# Substitutions in an antibody Fv directed at a bacterial glutaredoxin

The target is a glutaredoxin from an unclassified member of the Actinomycetota, and the sequence used may be one domain of the protein. Its site comprises a short helical stretch, the adjoining loops and neighbouring strands. Every structure here is computed, and every judgement of binding is drawn from those models, with nothing measured.

Target: MSSILFVTRAGCMLCAEARPLVETEAARRGHAFEVADIDRLDWQARWGDRVPVVLRDGVEVLSGRFTRRLIRRALR

Starting Fv: VH: QVQLQQSGTELKKPGASVKISCKATGYTVIDYFTEWIKQRPGHGLEWIGEIYLKKDYTNYNENFKGKATFTANTSSNTVYMQLSSLTSEDSAVYYCARSDPHTGIDYWGQGTLVTVSA VL: DIVMTQSQKFMSTSVGDRVSVTCKASQNIHGLLAWYQEKPGQSPKTLIYSATNRASGVPDRFTGSASGTDFTLTITNVQSEDLAEYFCQQWFKPPYTFGGGTKLEIK

Folding the sequences together gives this model.
Amino acid sequence: MSSILFVTRAGCMLCAEARPLVETEAARRGHAFEVADIDRLDWQARWGDRVPVVLRDGVEVLSGRFTRRLIRRALR
Amino acid sequence: QVQLQQSGTELKKPGASVKISCKATGYTVIDYFTEWIKQRPGHGLEWIGEIYLKKDYTNYNENFKGKATFTANTSSNTVYMQLSSLTSEDSAVYYCARSDPHTGIDYWGQGTLVTVSA
Amino acid sequence: DIVMTQSQKFMSTSVGDRVSVTCKASQNIHGLLAWYQEKPGQSPKTLIYSATNRASGVPDRFTGSASGTDFTLTITNVQSEDLAEYFCQQWFKPPYTFGGGTKLEIK
Repeated sequence: MSSILFVTRAGCMLCAEARPLVETEAARRGHAFEVADIDRLDWQARWGDRVPVVLRDGVEVLSGRFTRRLIRRALR
Repeated sequence: QVQLQQSGTELKKPGASVKISCKATGYTVIDYFTEWIKQRPGHGLEWIGEIYLKKDYTNYNENFKGKATFTANTSSNTVYMQLSSLTSEDSAVYYCARSDPHTGIDYWGQGTLVTVSA
Repeated sequence: DIVMTQSQKFMSTSVGDRVSVTCKASQNIHGLLAWYQEKPGQSPKTLIYSATNRASGVPDRFTGSASGTDFTLTITNVQSEDLAEYFCQQWFKPPYTFGGGTKLEIK
């Protein structure tokens, strides 16, 4: 069981597409799932060009555009 | 090869200001965050704030708003921190450090001792 | 602000021993934690980022681990040059706060 943090922002098309896939796989694997909105955390400069980002226990495992296969591998 | 070289020791009177420089070699300061950190004996380390020139971004710890101001000279590849209205509470070693979102801080400057006494 | 607590201010150990330095976050920081080593007379050096990843050039006897909000830096086969103060720092939410430090003495 791991902690999954989905790093996102409003208006991000790739984020909107990826979020349900990541959230579903996290639930299937029994991982905790949380969302970090970069605009609420003042992360725009550090993370804004990289969203969506998936952190597993603080380690970046996915960024940008990723497939269902990549999601399943990263959250295994 | 990456190095941050800070300006030397400062002795100041209360009410004065000081400007600490942090010159980078081996990379371009525009492309990384520069962190500023205060270290007082017995008080540990305190994050002052950061500057990221690529996005025209600064973020100050609330405790240092009005105290610290970050500037840069990109032609000399140098970042500065100015401390205003100095008091004895500002006596400390100050570090600049390079960071990025992926790894956090990876290189530290050598530190600058600031001593404020009447 | 997120409070980072290093409950042991001082620790003493011997060359060859195994020692663990702990750090507790006041809330979930999602593994966004770094460990630093500050040797006497030297500036800090990054040992660990993202709770478990060794920085470049750091010996593999330094290991980071995490359980919830509890973070541990483990040093195996302690060497005399490991005499230092060790700090944690969270990178989840500004201000990016540090633990109070743990001074490691080596007999």

Numbering is sequential along each chain. Binder positions are marked heavy-chain or light-chain, and unmarked contact partners belong to the target. Each round is compared with the template, the best design so far.

## Light-chain N28H

Light-chain N28, in CDR-L1, only grazes target E34. Histidine here is predicted to be harmless. It makes no persistent contact, suggesting a peripheral position, and the template stands.

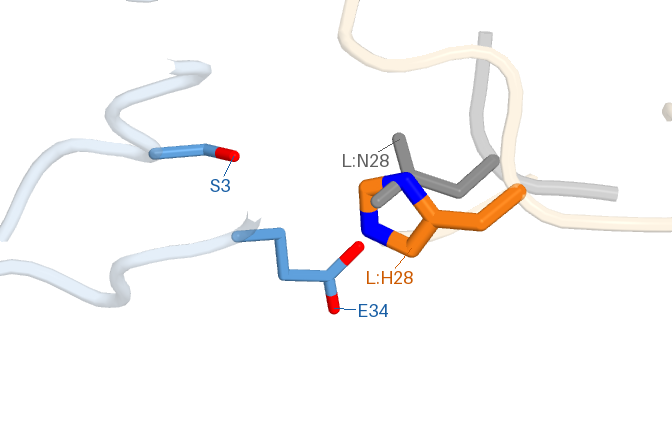
Light-chain N28H near target S3 and E34, with the old side chain gray, the new one orange and the target's residues blue. In every panel, a dashed line is a polar contact in that particular model; some don't hold up in repeat predictions, and the text doesn't count them.

## Heavy-chain F33Y

Heavy-chain F33, in CDR-H1, rests against A45 and R46 of the target helix. Tyrosine is expected to reduce affinity and is rejected. The variant cannot be placed reliably on the target, so its contacts offer no explanation, although the added hydroxyl may be hard to accommodate.

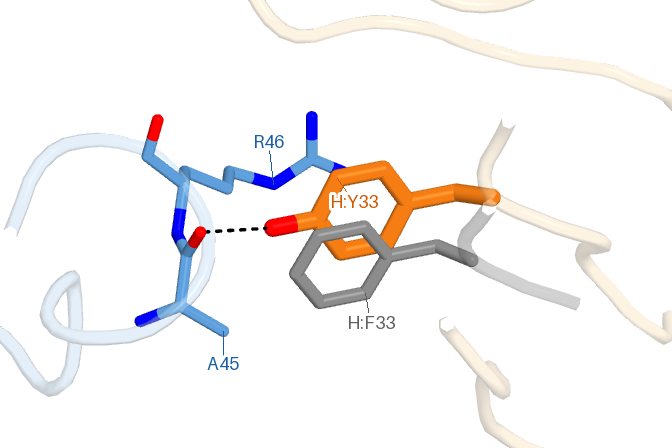
Heavy-chain F33Y with target A45 and R46.

## Heavy-chain F33L

Leucine now replaces the same ring beside A45 and R46. This variant is expected to be a stronger binder and becomes the template. The leucine touches only R46, while heavy-chain Y52 takes up A45 and heavy-chain Y57 hydrogen-bonds to the D42 backbone. CDR-H3 trades contacts with W47 and E60 for one with R50. A smaller hydrophobic side chain may let CDR-H2 settle against the helix.

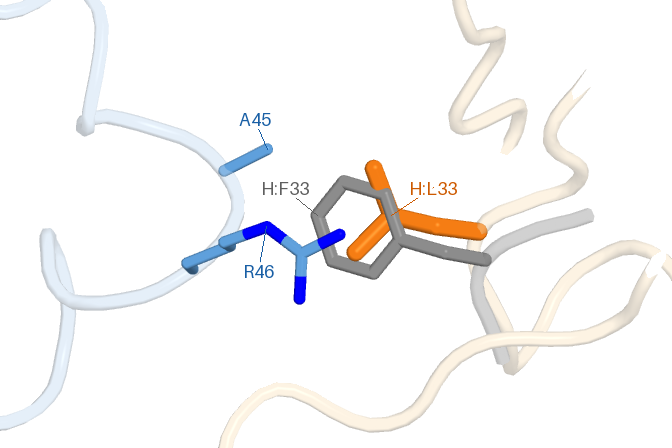
Heavy-chain F33L with target A45 and R46.

## Heavy-chain Y52F

Heavy-chain Y52, in CDR-H2, lies against A45. Removing its hydroxyl is expected to leave affinity unchanged. Phenylalanine keeps the contact, so the ring probably suffices for alanine's methyl group. The template retains tyrosine.

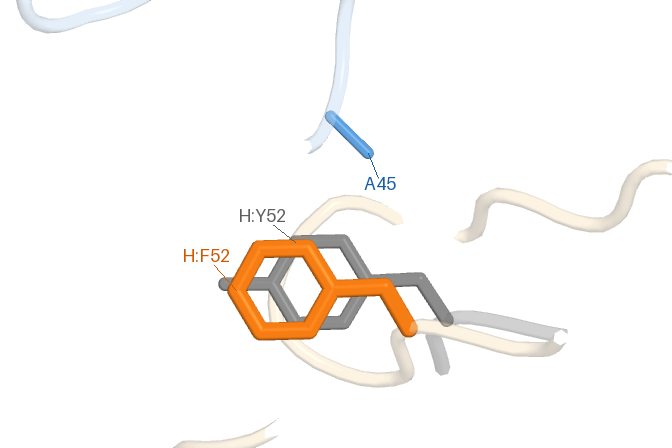
Heavy-chain Y52F with target A45.

## Heavy-chain E35Q and light-chain T52L

Heavy-chain E35 forms a salt bridge with R46, whereas light-chain T52, in CDR-L2, has no lasting target contact. Together the substitutions are predicted to be helpful, and both are carried forward.

Neither new residue engages the target steadily. R46 also loses its links to heavy-chain L33, E50 and S99, but gains a hydrogen bond to the light-chain W91 backbone. Heavy-chain L33 shifts to A45, and light-chain S50 meets G58. These rearrangements do not clearly explain the gain, and neither substitution can be credited alone.

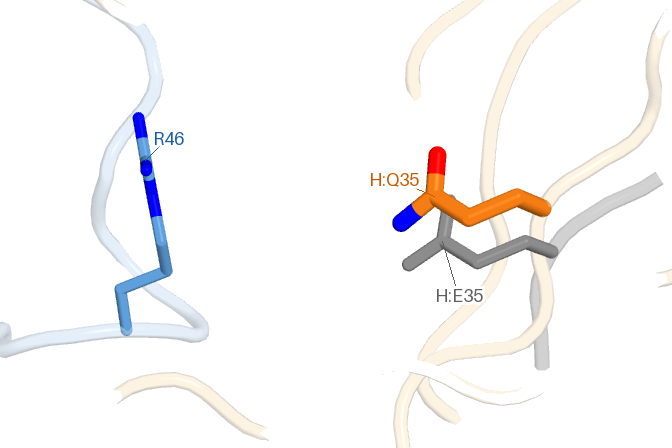
Heavy-chain E35Q with target R46.

## Light-chain G31Y

Light-chain G31, in CDR-L1, has no side chain and merely brushes D57 and G58. Tyrosine is expected to enhance affinity greatly, and it enters the template. Its ring lies against S3 and D57, probably covering surface that glycine leaves bare. That appears to outweigh the loss of a backbone hydrogen bond between light-chain H30 and target G58.

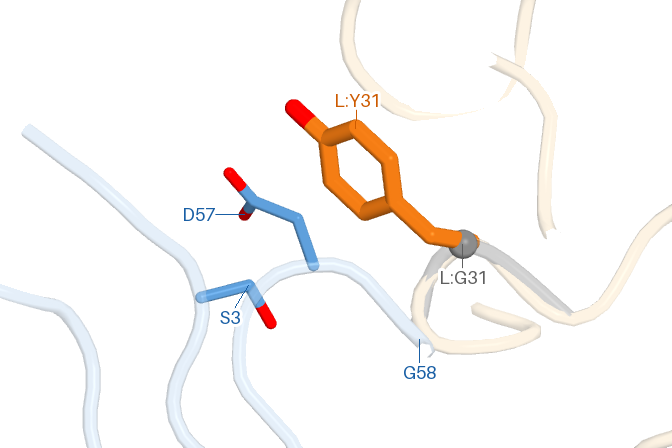
Light-chain G31Y with target S3, D57 and G58.

## Light-chain Y31N and Y96H

In the template, light-chain Y31 spans S3 and D57, and light-chain Y96, in CDR-L3, hydrogen-bonds to R46. The double variant is expected to be a much weaker binder and is discarded. Asparagine keeps D57 but loses S3, histidine scarcely reaches R46, and heavy-chain Y57 leaves A45. New contacts from light-chain W91 to R46 and light-chain P94 to D42 do not appear to compensate. Either shortened side chain could be responsible.

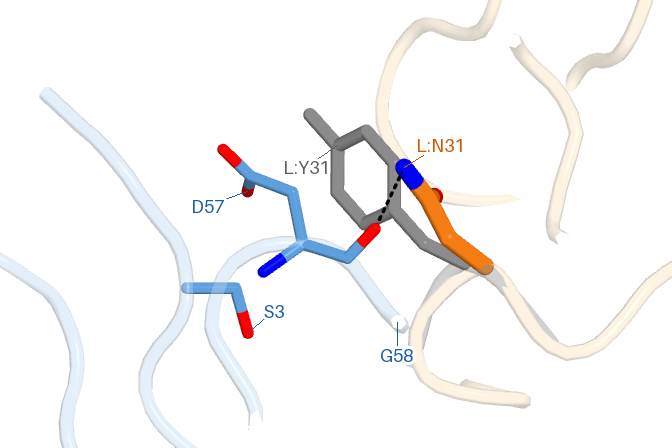
Light-chain Y31N with target S3, D57 and G58.

## Heavy-chain Q35E and Y57I

Heavy-chain Q35 has no stable partner on the target, while heavy-chain Y57 lies along Q44 and A45 and hydrogen-bonds to the D42 backbone. The pair is expected to enhance affinity, giving a new template that still carries light-chain L52.

The restored glutamate and heavy-chain E50 both form salt bridges with R46, which regains heavy-chain L33 but loses its hydrogen bonds to light-chain W91 and Y96. Isoleucine preserves the contacts with Q44 and A45, and heavy-chain N59 takes over the D42 backbone. Charge pairing and compact packing are both plausible contributors, though the earlier gain with glutamine cautions against crediting the glutamate alone.

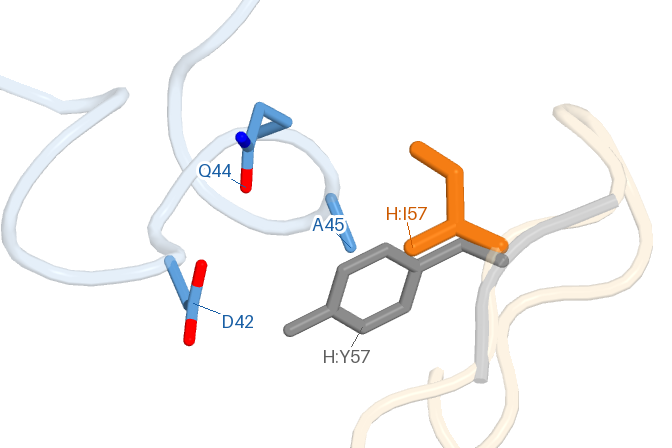
Heavy-chain Y57I with target D42, Q44 and A45.

## Light-chain Y31R

Arginine replaces the light-chain tyrosine that covers S3 and D57. The substitution is predicted to be harmful and is not kept. Arginine forms a salt bridge with D57 but, like asparagine, misses S3. Broad contact from a ring seems to be worth more here than a charge pair, whose benefit may be offset by the cost of shedding water.

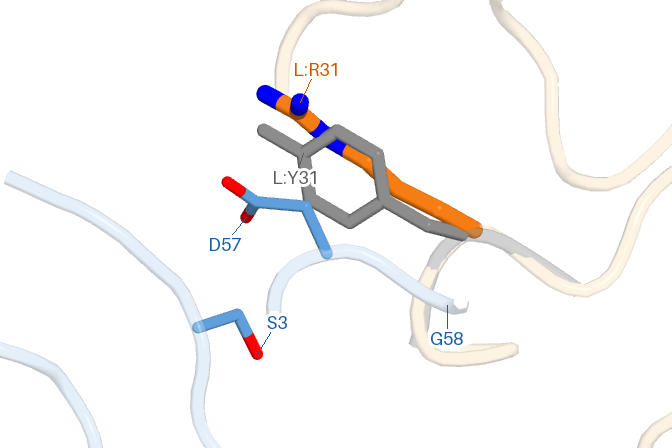
Light-chain Y31R with target S3, D57 and G58.

## Heavy-chain K55N

Heavy-chain K55, in CDR-H2, lies against D49 and forms a salt bridge with it. With asparagine, predicted affinity is about the same, so lysine stays. The shorter side chain hardly meets D49, while heavy-chain H102 gains a hydrogen bond to R50. The salt bridge may contribute little, or the new bond may mask its loss.

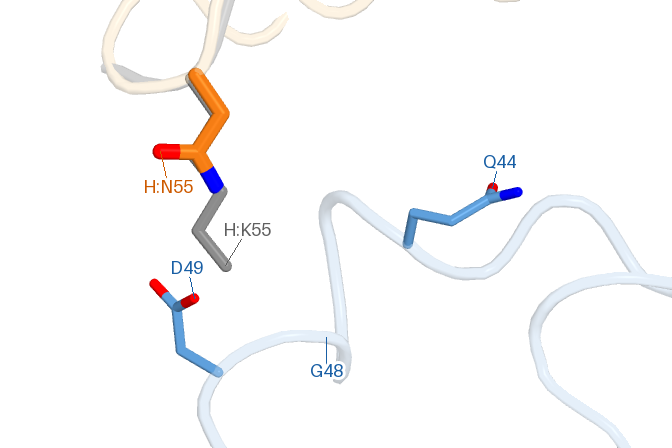
Heavy-chain K55N with target Q44, G48 and D49.

## Heavy-chain E50S and light-chain L32V

Heavy-chain E50 pairs with the charge of R46, and light-chain L32 sits against W43 and G58. Shortening both is expected to reduce affinity sharply, and the template is retained.

Serine makes no lasting contact, and valine reaches only W43. R46 also loses heavy-chain E35 and L33, and heavy-chain N59 touches D42 without its hydrogen bond. CDR-H3 picks up contacts with R46 and W47, apparently to little avail. Because the design also lost the R46 salt bridges in the favourable E35Q round, their loss may not be the whole cause, and the valine may share responsibility.

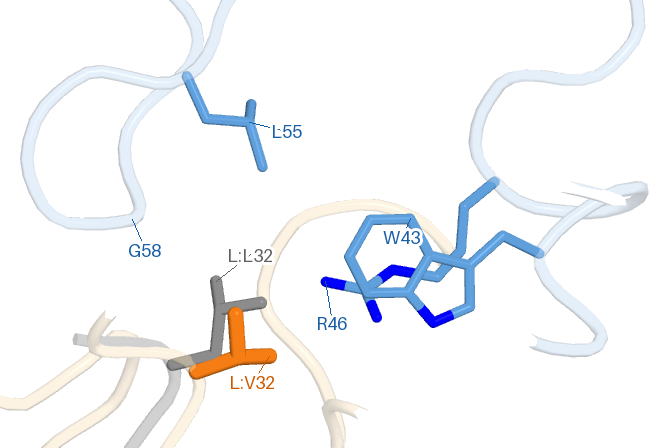
Light-chain L32V with target W43, R46, L55 and G58.

## Heavy-chain L33P and I57T

Heavy-chain L33 contacts A45 and R46, and heavy-chain I57 contacts Q44 and A45. Expected to be a weaker binder, this variant is set aside. Proline only skims R46, threonine keeps just A45, and heavy-chain N59 loses its bond to D42, although heavy-chain H102 gains one to R50. Reduced hydrophobic cover over the helix is a likely cause, and proline may also distort the binder's backbone.

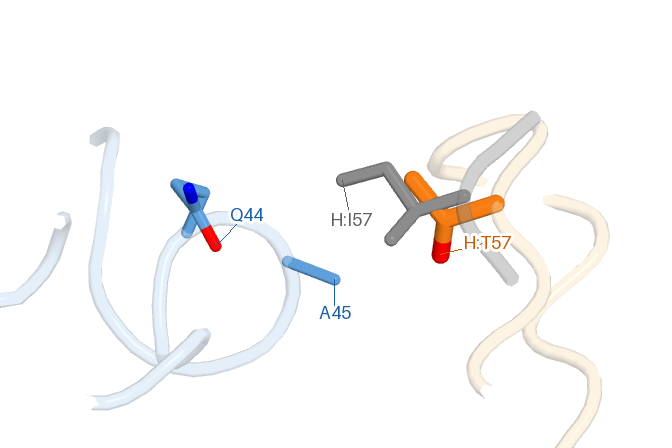
Heavy-chain I57T with target Q44 and A45.

## Light-chain N28E and Y96W

Light-chain N28 grazes E34, and light-chain Y96 now lies loosely beside L41, D42, W43 and R46. This combination is predicted to be harmful and is dropped. Glutamate finds no steady partner, and tryptophan remains marginal and no longer reaches D42. Heavy-chain N59 loses its bond to D42, while heavy-chain S99 and H102 gain bonds to R46 and R50, respectively. Repulsion from target E34 or crowding by the larger ring is possible, but the contacts do not settle the matter.

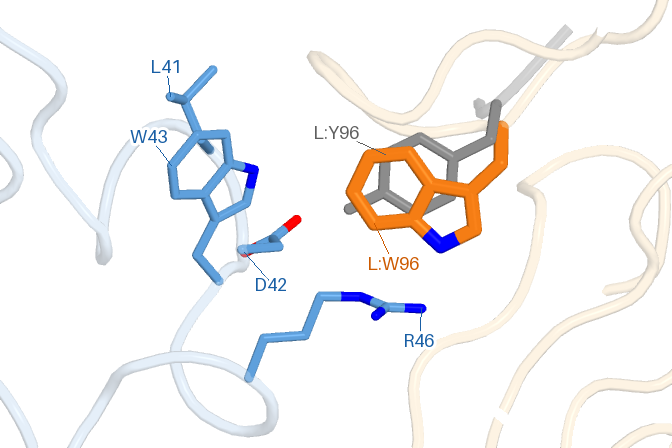
Light-chain Y96W with target L41, D42, W43 and R46.

## Heavy-chain H102S

Heavy-chain H102, in CDR-H3, rests against E60 and hydrogen-bonds to it. Serine is predicted to be harmless, leaving the template as it is. It makes only faint contact with E60, which suggests that this interaction is dispensable.

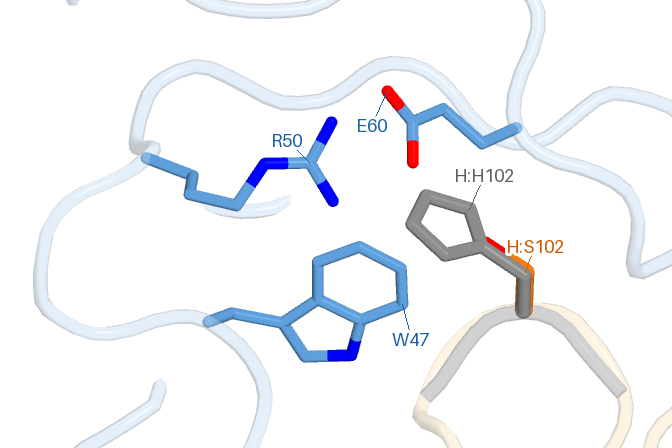
Heavy-chain H102S with target W47, R50 and E60.

## Heavy-chain P101Y

Heavy-chain P101, also in CDR-H3, sits against R46 and W47. No appreciable change in affinity is expected from tyrosine, and proline is kept. Tyrosine preserves both contacts and extends to hydrogen-bond with R50, but heavy-chain H102 loses its bond to E60. Gain and loss may roughly cancel.

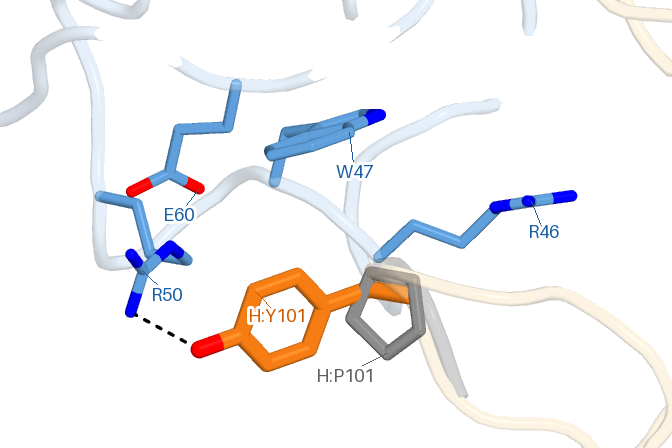
Heavy-chain P101Y with target R46, W47, R50 and E60.

## The resulting design

The best design overall carries heavy-chain F33L and Y57I with light-chain T52L and G31Y, and heavy-chain position 35 is back to glutamate. Its interface is modelled with confidence, and it is expected to be a much stronger binder than the starting Fv.

Final Fv: VH: QVQLQQSGTELKKPGASVKISCKATGYTVIDYLTEWIKQRPGHGLEWIGEIYLKKDITNYNENFKGKATFTANTSSNTVYMQLSSLTSEDSAVYYCARSDPHTGIDYWGQGTLVTVSA VL: DIVMTQSQKFMSTSVGDRVSVTCKASQNIHYLLAWYQEKPGQSPKTLIYSALNRASGVPDRFTGSASGTDFTLTITNVQSEDLAEYFCQQWFKPPYTFGGGTKLEIK

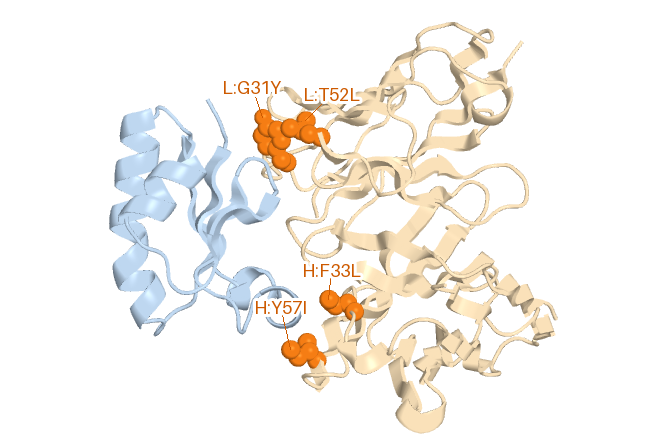
The whole final complex, with the target pale blue, the binder pale orange and the side chains that differ from the start as orange spheres.

## What the target asks of a binder

The predictions favor an interface centred on the target helix. R46 is met by acidic heavy-chain E35 and E50 and flanked by heavy-chain L33 and P101 and light-chain W91, though its salt bridges are not shown to be indispensable. Over Q44 and A45 the models favor hydrophobic cover: leucine at heavy-chain 33, a ring at heavy-chain 52 and, with less certainty, isoleucine at heavy-chain 57. Light-chain L32 and F92 cover W43, with the latter also reaching L41. The clearest predicted gain from a single substitution comes from tyrosine at light-chain 31, spanning S3 and D57.

The predictions argue against tyrosine at heavy-chain 33 and arginine at light-chain 31. They also disfavor shrinking heavy-chain 33 and 57, heavy-chain 50 and light-chain 32, or light-chain 31 and 96, as well as combining light-chain N28E with Y96W, though each of these is tested only as a pair. Polar contacts with D49, R50 and E60 can be traded with little predicted effect.